Side-chain swaps in a minibinder against an Acinetobacter SH3 domain-containing protein

The target is an SH3 domain-containing protein from Acinetobacter, or possibly one domain of it.

Target sequence: MKLILLFLMLIPVSSIANSEMRLACENLSKIANENSLQYGTKYAFKVQGLKGTRVHFHSAPSKYCVNKNLFIIPNDSVIAYQEFINENQQWFYAKYIDKDGNDHNGWFLQENFKLTGSISTTLTP

Starting binder: QARVASADDDDSEEERFERMKEQIKSLLREFLADGDGSVTAMTAMIYELLPGLNPSFMERAFEEALAEL

Modelled complex:
């Protein structure tokens, strides 16, 4: 008996939906990077909130682009580079440097942070 | 799900120090490229961004970073 096993393993519907969401977030990230307000200096922000608050990284400035696996907590600090208004909210793109010296970048809702410092701008004589 | 800062306990202390020193150098270069911030302001910003580290570790890392800058 010569049976050619045509492997018809259907891709799960959830995998297809995840691919479409991933692509949508990638497209939004590109749009945000191209259209963001670039900061003229560097700003430090600190996560605010009660103990147990988690502030998740986002791959793009949308609530639908949350990284459920990565978060920072109150008193964690980030350096912010640019902002983008989406979903009637202010988002910024920021870097977190962990205790091991590794950096992590992502989009965050600005409302979850307080401004804690800035590098002074150049003064023109 | 994990807090981003908890994942890298297996690195040697030397590897952590070298990465931290490289982050300090990178931040200093980035800040200098942006404009005429004072070294004092840049140092304060870096300490703000990297809280909770041992003060003698940080002093060493800054000294070496500045020497290599």
């Amino acid at each position: 008996m010569k049976l050619i096993l045509l492997f018809l393993m259907l891709i799960p519907v959830s995998s297809i939906a995840n691919s479409e969401m991933r692509l949508a977030c990638e497209n939004l990230s590109k749009i945000a990077n191209e259209n963001s307000l670039q900061y003229g200096t560097k700003y430090a922000f600190k996560v605010q909130g009660l103990k147990g608050t988690r502030v998740h990284f986002h791959s793009a400035p949308s609530k639908y682009c949350v990284n459920k696996n990565l978060f920072i907590i109150p008193n964690d600090s980030v350096i912010a580079y640019q902002e983008f208004i989406n979903e009637n909210q202010q988002w910024f793109y920021a870097k977190y440097i962990d205790k091991d010296g590794n950096d992590h970048n992502g989009w965050f809702l600005q409302e979850n942070f307080k401004l804690t410092g800035s590098i002074s701008t150049t003064l023109t004589p | 799900q994990a807090r981003v800062a908890s994942a890298d306990d297996d690195d040697s202390e030397e590897e952590r120090f070298e990465r931290m020193k490289e982050q300090i150098k990178s931040l200093l270069r980035e800040f200098l490229a942006d404009g005429d911030g004072s070294v004092t302001a840049m140092t304060a910003m870096i300490y703000e961004l990297l809280p909770g580290l041992n003060p003698s570790f940080m002093e060493r890392a800054f000294e070496e970073a500045l020497a290599e800058l």

All structures and binding outcomes here are computed predictions, not measurements.

Candidate 1. The methionine 45 to phenylalanine variant is predicted to engage the target more strongly than the starting binder does. From the binder's second helix, Met45 rests against target Ala44, Ser118 and Ile119. The ring keeps those contacts and adds target Lys42, Tyr43 and Ile79, so a broad, nonpolar side chain probably covers this strand surface better. This design becomes the current lead.

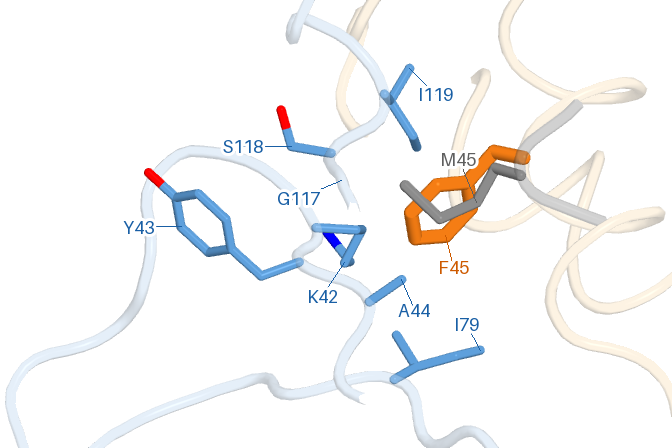
Methionine 45 (gray) to phenylalanine (orange), with target residues including Lys42, Tyr43, Ala44, Ile79 and Ile119 in blue. Here and below, any dashes link polar atoms that lie close in one sampled model; the text counts only contacts that most of the models share.

Candidate 2. Taken together, methionine 20 to glycine, leucine 27 to valine, glutamate 48 to lysine and leucine 53 to glycine greatly destabilize the modelled complex. No reliable pose emerges, leaving only the old contacts to reason from. In the lead, binder Met20 touches target Gly101, Leu27 meets target Ile79 and Ile97, and Leu53 meets target Lys99. Trimming all three may cost packing, and glycine may loosen the first helix, but the causes cannot be separated. The lead stands.

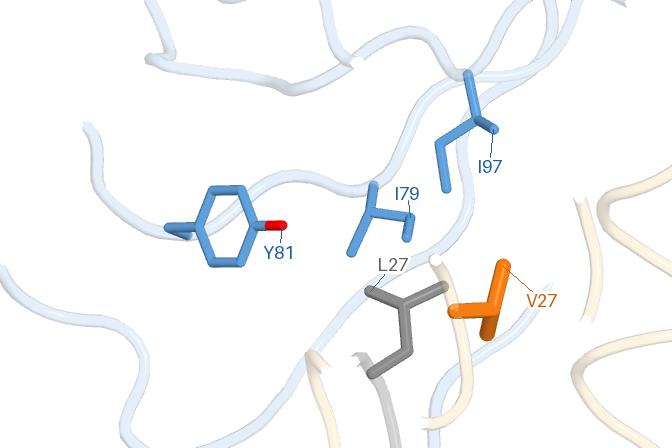
Leucine 27 to valine, beside target Ile79, Tyr81 and Ile97.

Candidate 3. Phenylalanine 45 to tyrosine with proline 51 to tyrosine is predicted to weaken binding sharply. Binder Tyr45 hydrogen-bonds to the backbone of target Ala44 but gives up target Lys42, Tyr43 and Ile79. In the following loop, binder Pro51 lies against target Asp98 and Lys99, whereas Tyr51 finds no lasting partner. Either loss of packing could account for the result, and neither swap is kept.

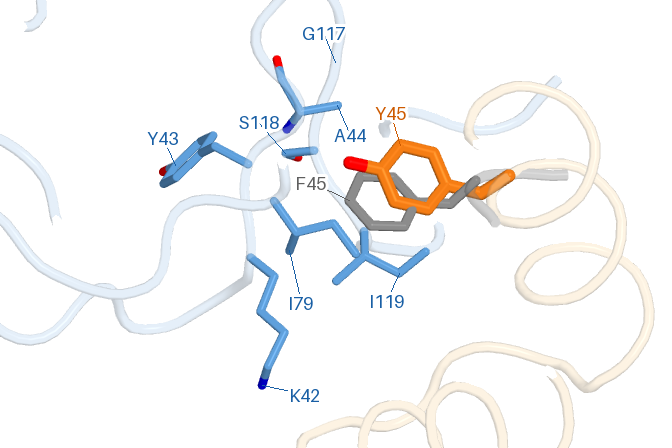
Phenylalanine 45 to tyrosine, near target Lys42, Ala44, Ile79 and Ile119.

Candidate 4. It would seem that glutamate 30 to arginine leaves predicted affinity lower. Glu30, on the binder's first helix, touches and hydrogen-bonds to target Tyr81. Arginine trades that for a salt bridge with target Asp103, while bringing its positive charge close to target Lys95. The new pairing apparently cannot repay the lost bond and the repulsion, so glutamate stays.

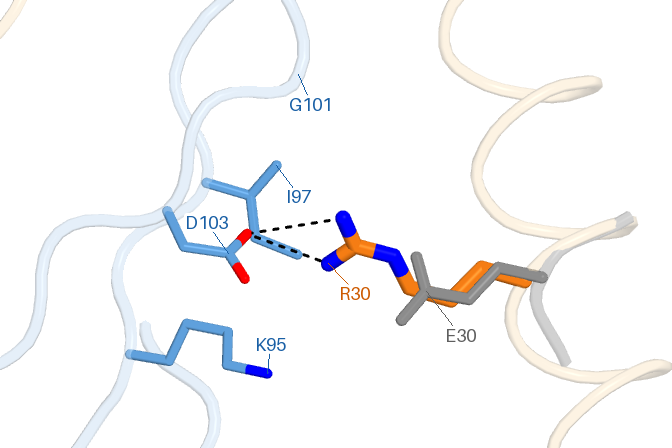
Glutamate 30 to arginine near target Lys95 and Asp103, with the old binder laid onto the new pose.

Candidate 5. With aspartate 11 to isoleucine and glutamate 30 to arginine, computed affinity is seemingly lower than the current lead's. Binder position 11 sits in a loop and makes no consistent target contact with either side chain. Binder Arg30 again pairs with target Asp103 near target Lys95, making it the likelier cause given candidate 4. Both swaps are dropped.

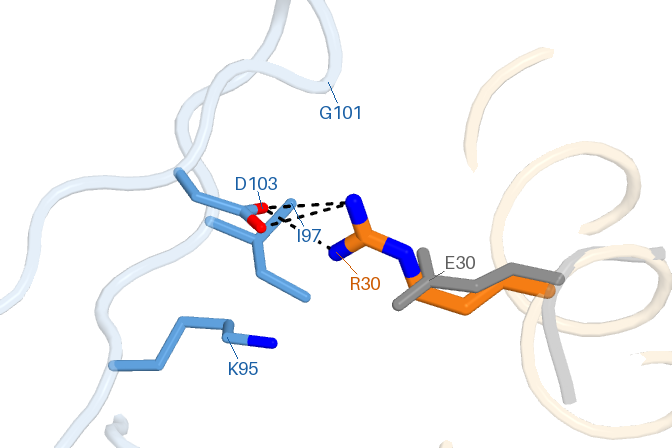
Glutamate 30 to arginine, with the old binder overlaid on the new pose beside target Lys95, Ile97 and Asp103.

Candidate 6. The variant combining valine 4 to isoleucine, glutamine 23 to valine, leucine 27 to phenylalanine and phenylalanine 45 to glutamine is expected to engage the target far less strongly than the current lead. Its placement is too uncertain to read contacts from. In the lead, binder Val4 nestles among target Phe57, Leu70, Tyr96 and His104, and binder Gln23 hydrogen-bonds to the backbone of target Gly101. Crowding at binder positions 4 and 27, loss of that bond or removal of the ring at 45 could each contribute. Nothing carries forward.

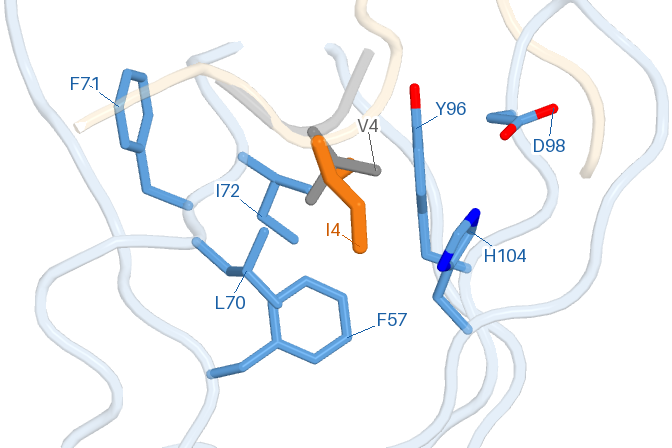
Valine 4 to isoleucine, among target Phe57, Leu70, Tyr96 and His104.

Candidate 7. The predicted outcome of glutamate 30 to alanine is a much less stable complex. Alanine loses the hydrogen bond and packing with target Tyr81, and binder Leu27 also slips off target Ile97. Since this lone swap introduces no positive charge, it suggests that glutamate's own contacts matter, beyond any repulsion seen with arginine. The lead keeps Glu30.

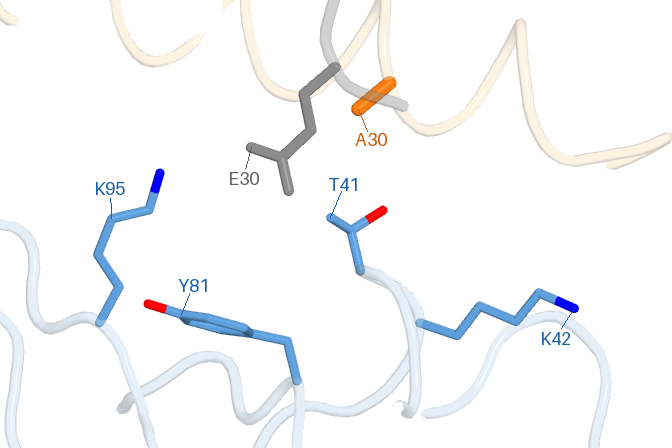
Glutamate 30 to alanine, near target Thr41, Lys42, Tyr81 and Lys95.

Candidate 8. Methionine 42 to histidine plus leucine 53 to isoleucine is predicted to weaken binding greatly. On the binder's second helix, His42 sits against target Ile119, which methionine only grazes, while loop residue Ile53 loses leucine's contact with target Lys99. Binder Leu27 also leaves target Ile79, and binder Glu30 loses its hydrogen bond to target Tyr81. These indirect losses may outweigh the local gain, and the pair is discarded.

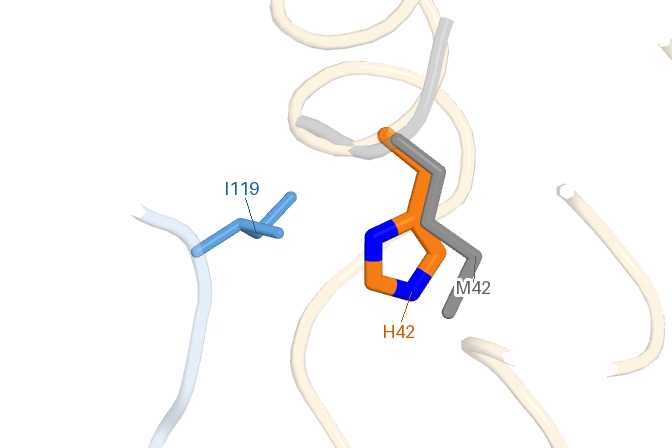
Methionine 42 to histidine, next to target Ile119.

Candidate 9. It would seem that arginine 3 to asparagine, alanine 5 to phenylalanine, phenylalanine 31 to tryptophan and methionine 42 to valine together leave modelled affinity lower. Binder Asn3 makes a backbone hydrogen bond with target Phe71 but lacks arginine's salt bridge to target Asp76, and binder Phe5 only brushes target Leu70. On the binder's helices, Trp31 adds target Ile79 and Val42 meets target Ile119. The whole pose shifts, so no single swap can be blamed. The lead is unchanged.

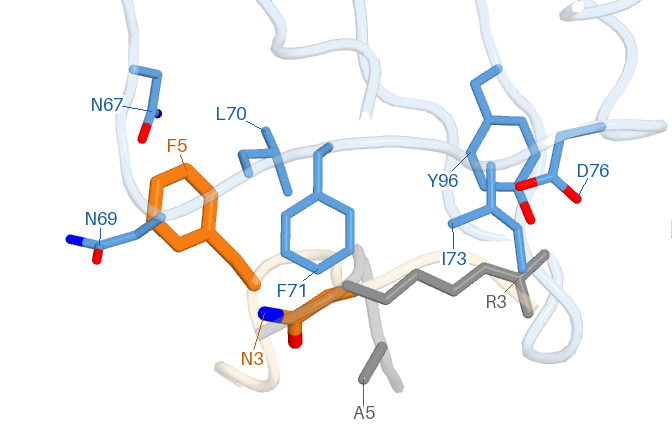
Arginine 3 to asparagine and alanine 5 to phenylalanine, near target Leu70, Phe71, Ile73 and Asp76.

Candidate 10. With serine 6 to alanine, phenylalanine 45 to valine, leucine 49 to alanine and leucine 50 to glutamate, predicted affinity appears far below the current lead's. There is no trustworthy pose. In the lead, binder Ser6 hydrogen-bonds to target Asp100, Leu49 covers target Ala44, Val78 and Ile79, and Leu50 touches target Ile97. Shrinking two hydrophobic side chains and charging a third plausibly dismantles much of the binder's nonpolar face. The set is rejected.

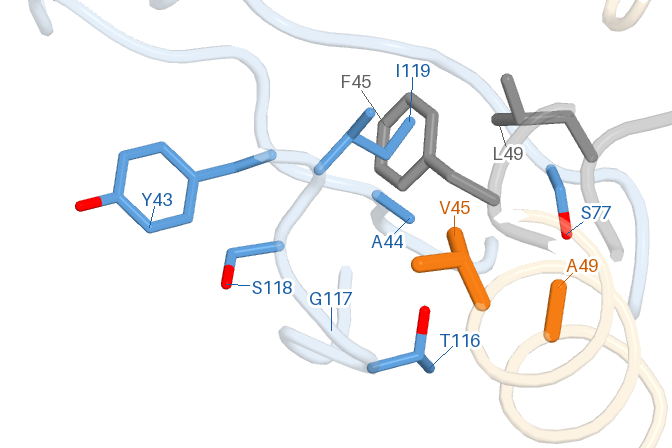
Phenylalanine 45 to valine and leucine 49 to alanine, near target Tyr43, Ala44, Ser77 and Ile119.

Candidate 11. The variant with valine 4 to alanine and phenylalanine 31 to methionine is predicted to engage the target more strongly than the current lead. Binder Ala4 retains valine's contacts with target Phe57, Leu70, Tyr96 and His104, along with the backbone bond to target Phe71. Binder Met31 stays on target Ile119 and exchanges target Lys42 for Thr41. Elsewhere, binder Gln23 gains a hydrogen bond to target Asp103, while binder Asp34 loses its salt bridge to target Lys42. These mixed changes do not clearly explain the gain. Both swaps enter the lead.

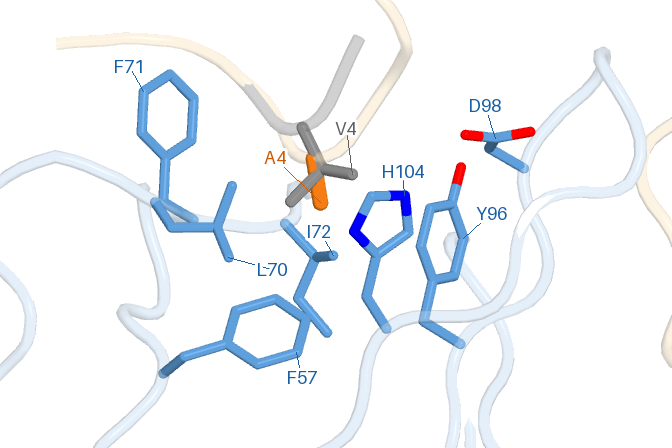
Valine 4 to alanine, among target Phe57, Leu70, Phe71, Tyr96 and His104.

Candidate 12. The computed outcome of serine 6 to arginine with glutamate 30 to histidine is a strongly destabilized complex. Binder position 6 only skims the target either way. In the current lead, Glu30 hydrogen-bonds to target Thr41 and Tyr81 and forms a salt bridge with target Lys95; histidine keeps only packing against Thr41. Binder Ala4 also loses target Phe57, Leu70 and its backbone bond to Phe71. The result fits the earlier preference for glutamate, though Arg6 may contribute. Neither swap stays.

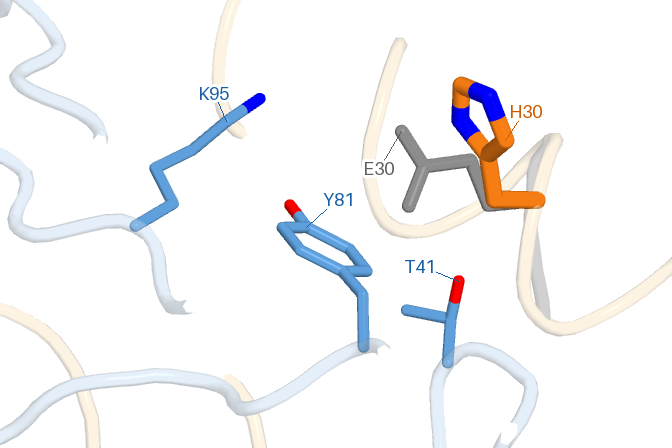
Glutamate 30 to histidine, beside target Thr41, Tyr81 and Lys95.

Candidate 13. Alanine 4 to isoleucine with phenylalanine 45 to alanine is predicted to weaken binding severely. No dependable pose is available, but alanine is presumably too small to replace a ring that spans target Lys42, Tyr43, Ala44, Gly117 and Ile119. Isoleucine might also crowd the site around target Phe57 and Tyr96, although its effect is not isolated. The lead holds.

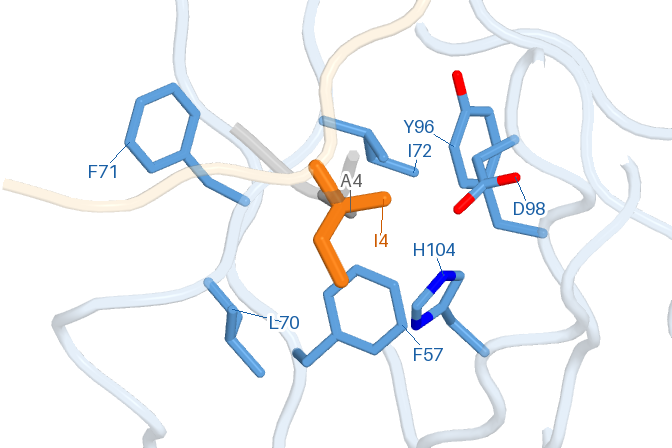
Alanine 4 to isoleucine, among target Phe57, Leu70, Tyr96 and His104.

Candidate 14. It would seem that alanine 2 to arginine, arginine 19 to lysine, methionine 20 to isoleucine and aspartate 36 to histidine together leave predicted affinity higher. Binder Arg2 keeps the backbone bonds to target Asn69 and Phe71. On the binder's first helix, Lys19 still hydrogen-bonds to target Asn102, and Ile20 touches target Gly101 instead of Ile97. In the loop between the helices, His36 replaces a salt bridge to target Lys42 with hydrogen bonds to target Thr41 and packing against target Ile119 and Thr121. That mix of polar and ring contacts could help, but credit belongs to the group, which carries forward as the current lead.

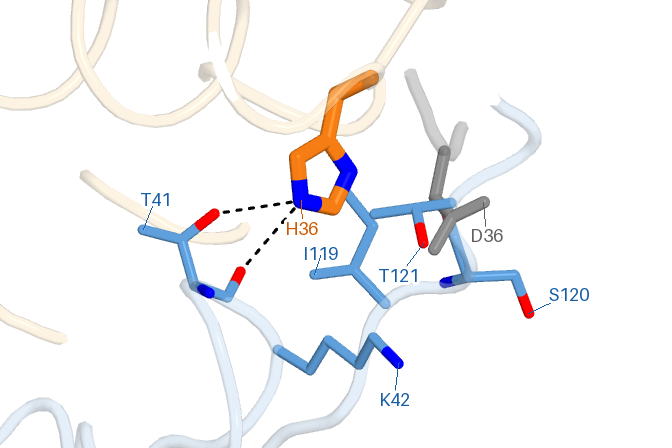
Aspartate 36 to histidine, near target Thr41, Lys42, Ile119 and Thr121.

Candidate 15. Seemingly, the glutamine 1 to methionine variant has about the same computed affinity as the current lead. At the binder's tip, glutamine hydrogen-bonds to target Arg54 and the backbone of target Lys68. Methionine gives up those bonds, keeps contact with target Phe71 and adds target His56. Packing may roughly offset the lost polar contacts, and Gln1 is retained.

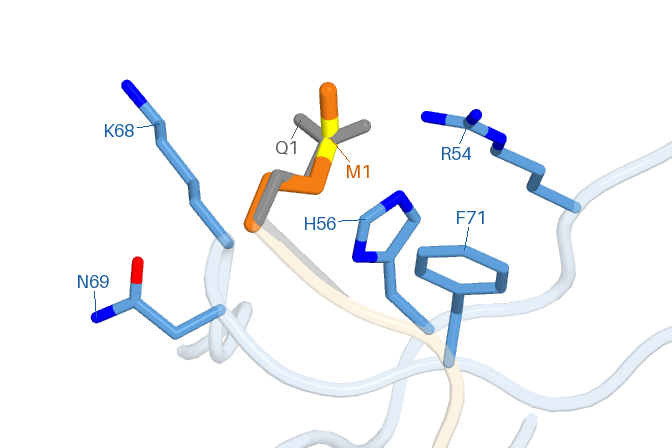
Glutamine 1 to methionine, near target Arg54, His56, Lys68 and Phe71.

Candidate 16. The leucine 27 to asparagine variant is predicted to engage the target far less strongly than the current lead. Leucine reaches from the binder's first helix to target Ile79 and Ile97, whereas asparagine holds no stable contact. Binder Lys19 also loses its hydrogen bond to target Asn102. A polar amide is probably a poor partner for two isoleucines, and this single swap argues for hydrophobic packing here. Leu27 remains.

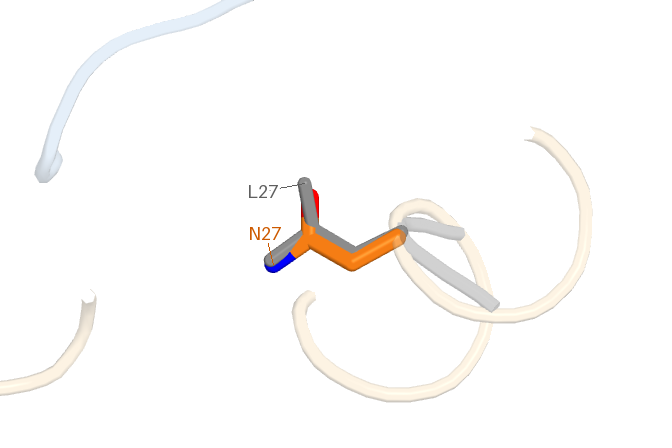
Leucine 27 to asparagine, with the old binder laid onto the new pose.

Candidate 17. Arginine 3 to isoleucine leaves the modelled stability of the complex about unchanged. Arginine lies along target Phe71 and Ile73 and pairs with target Asp76. Isoleucine instead settles among target Phe57, Leu70, Tyr96, Asp98 and His104, while binder Ala4 loses some of its contacts there. One binder residue appears to take over its neighbour's site with no net benefit, so the lead keeps Arg3.

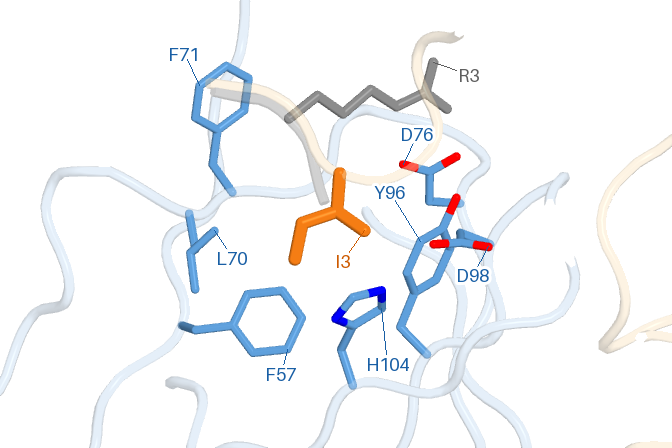
Arginine 3 to isoleucine, near target Phe57, Leu70, Phe71, Asp76 and Tyr96.

Candidate 18. Arginine 2 to tyrosine is predicted to leave binding essentially unchanged. Both residues hydrogen-bond through their backbone to that of target Asn69 and Phe71, which probably explains why the side chain matters little. The swap is not adopted.

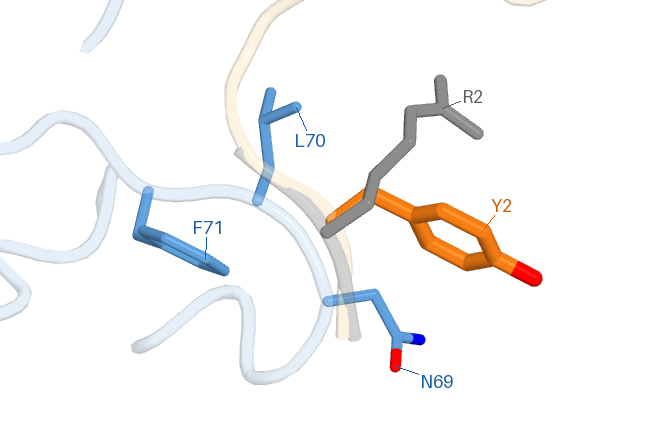
Arginine 2 to tyrosine, beside target Asn69, Leu70 and Phe71.

The best design overall is candidate 14, which also carries the swaps from candidates 1 and 11. It is predicted to bind far better than the starting binder, and its interface is modelled with confidence.

Final binder: QRRAASADDDDSEEERFEKIKEQIKSLLREMLADGHGSVTAMTAFIYELLPGLNPSFMERAFEEALAEL

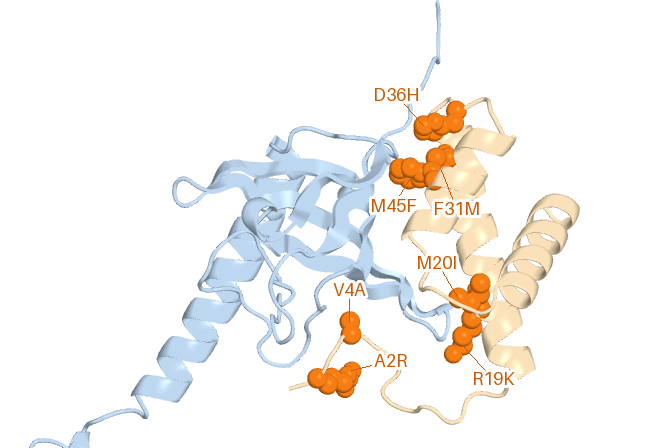
The whole final complex, with the target pale blue, the binder pale orange and side chains that differ from the start as orange spheres.

The predictions favor a hydrophobic binder face across the target's strands: Leu27 against target Ile79 and Ile97, and Phe45 across target Lys42, Tyr43, Ala44, Ile79 and Ile119. Beside it they favor binder Glu30, which hydrogen-bonds to target Tyr81 and complements target Lys95. Single swaps support all three choices. Binder Leu49 and Leu50 extend the nonpolar face, and binder Met31 and His36 both meet target Thr41 and Ile119, but the evidence for these comes only from combined swaps.

The binder's N-terminal loop pairs its backbone with target Asn69 and Phe71. It tolerates the single swaps tried at positions 1 to 3, and alanine suffices at position 4. On the binder, the predictions argue against a polar residue at 27, a positive or truncated one at 30, and combinations that replace Phe45 or strip away the nearby leucines.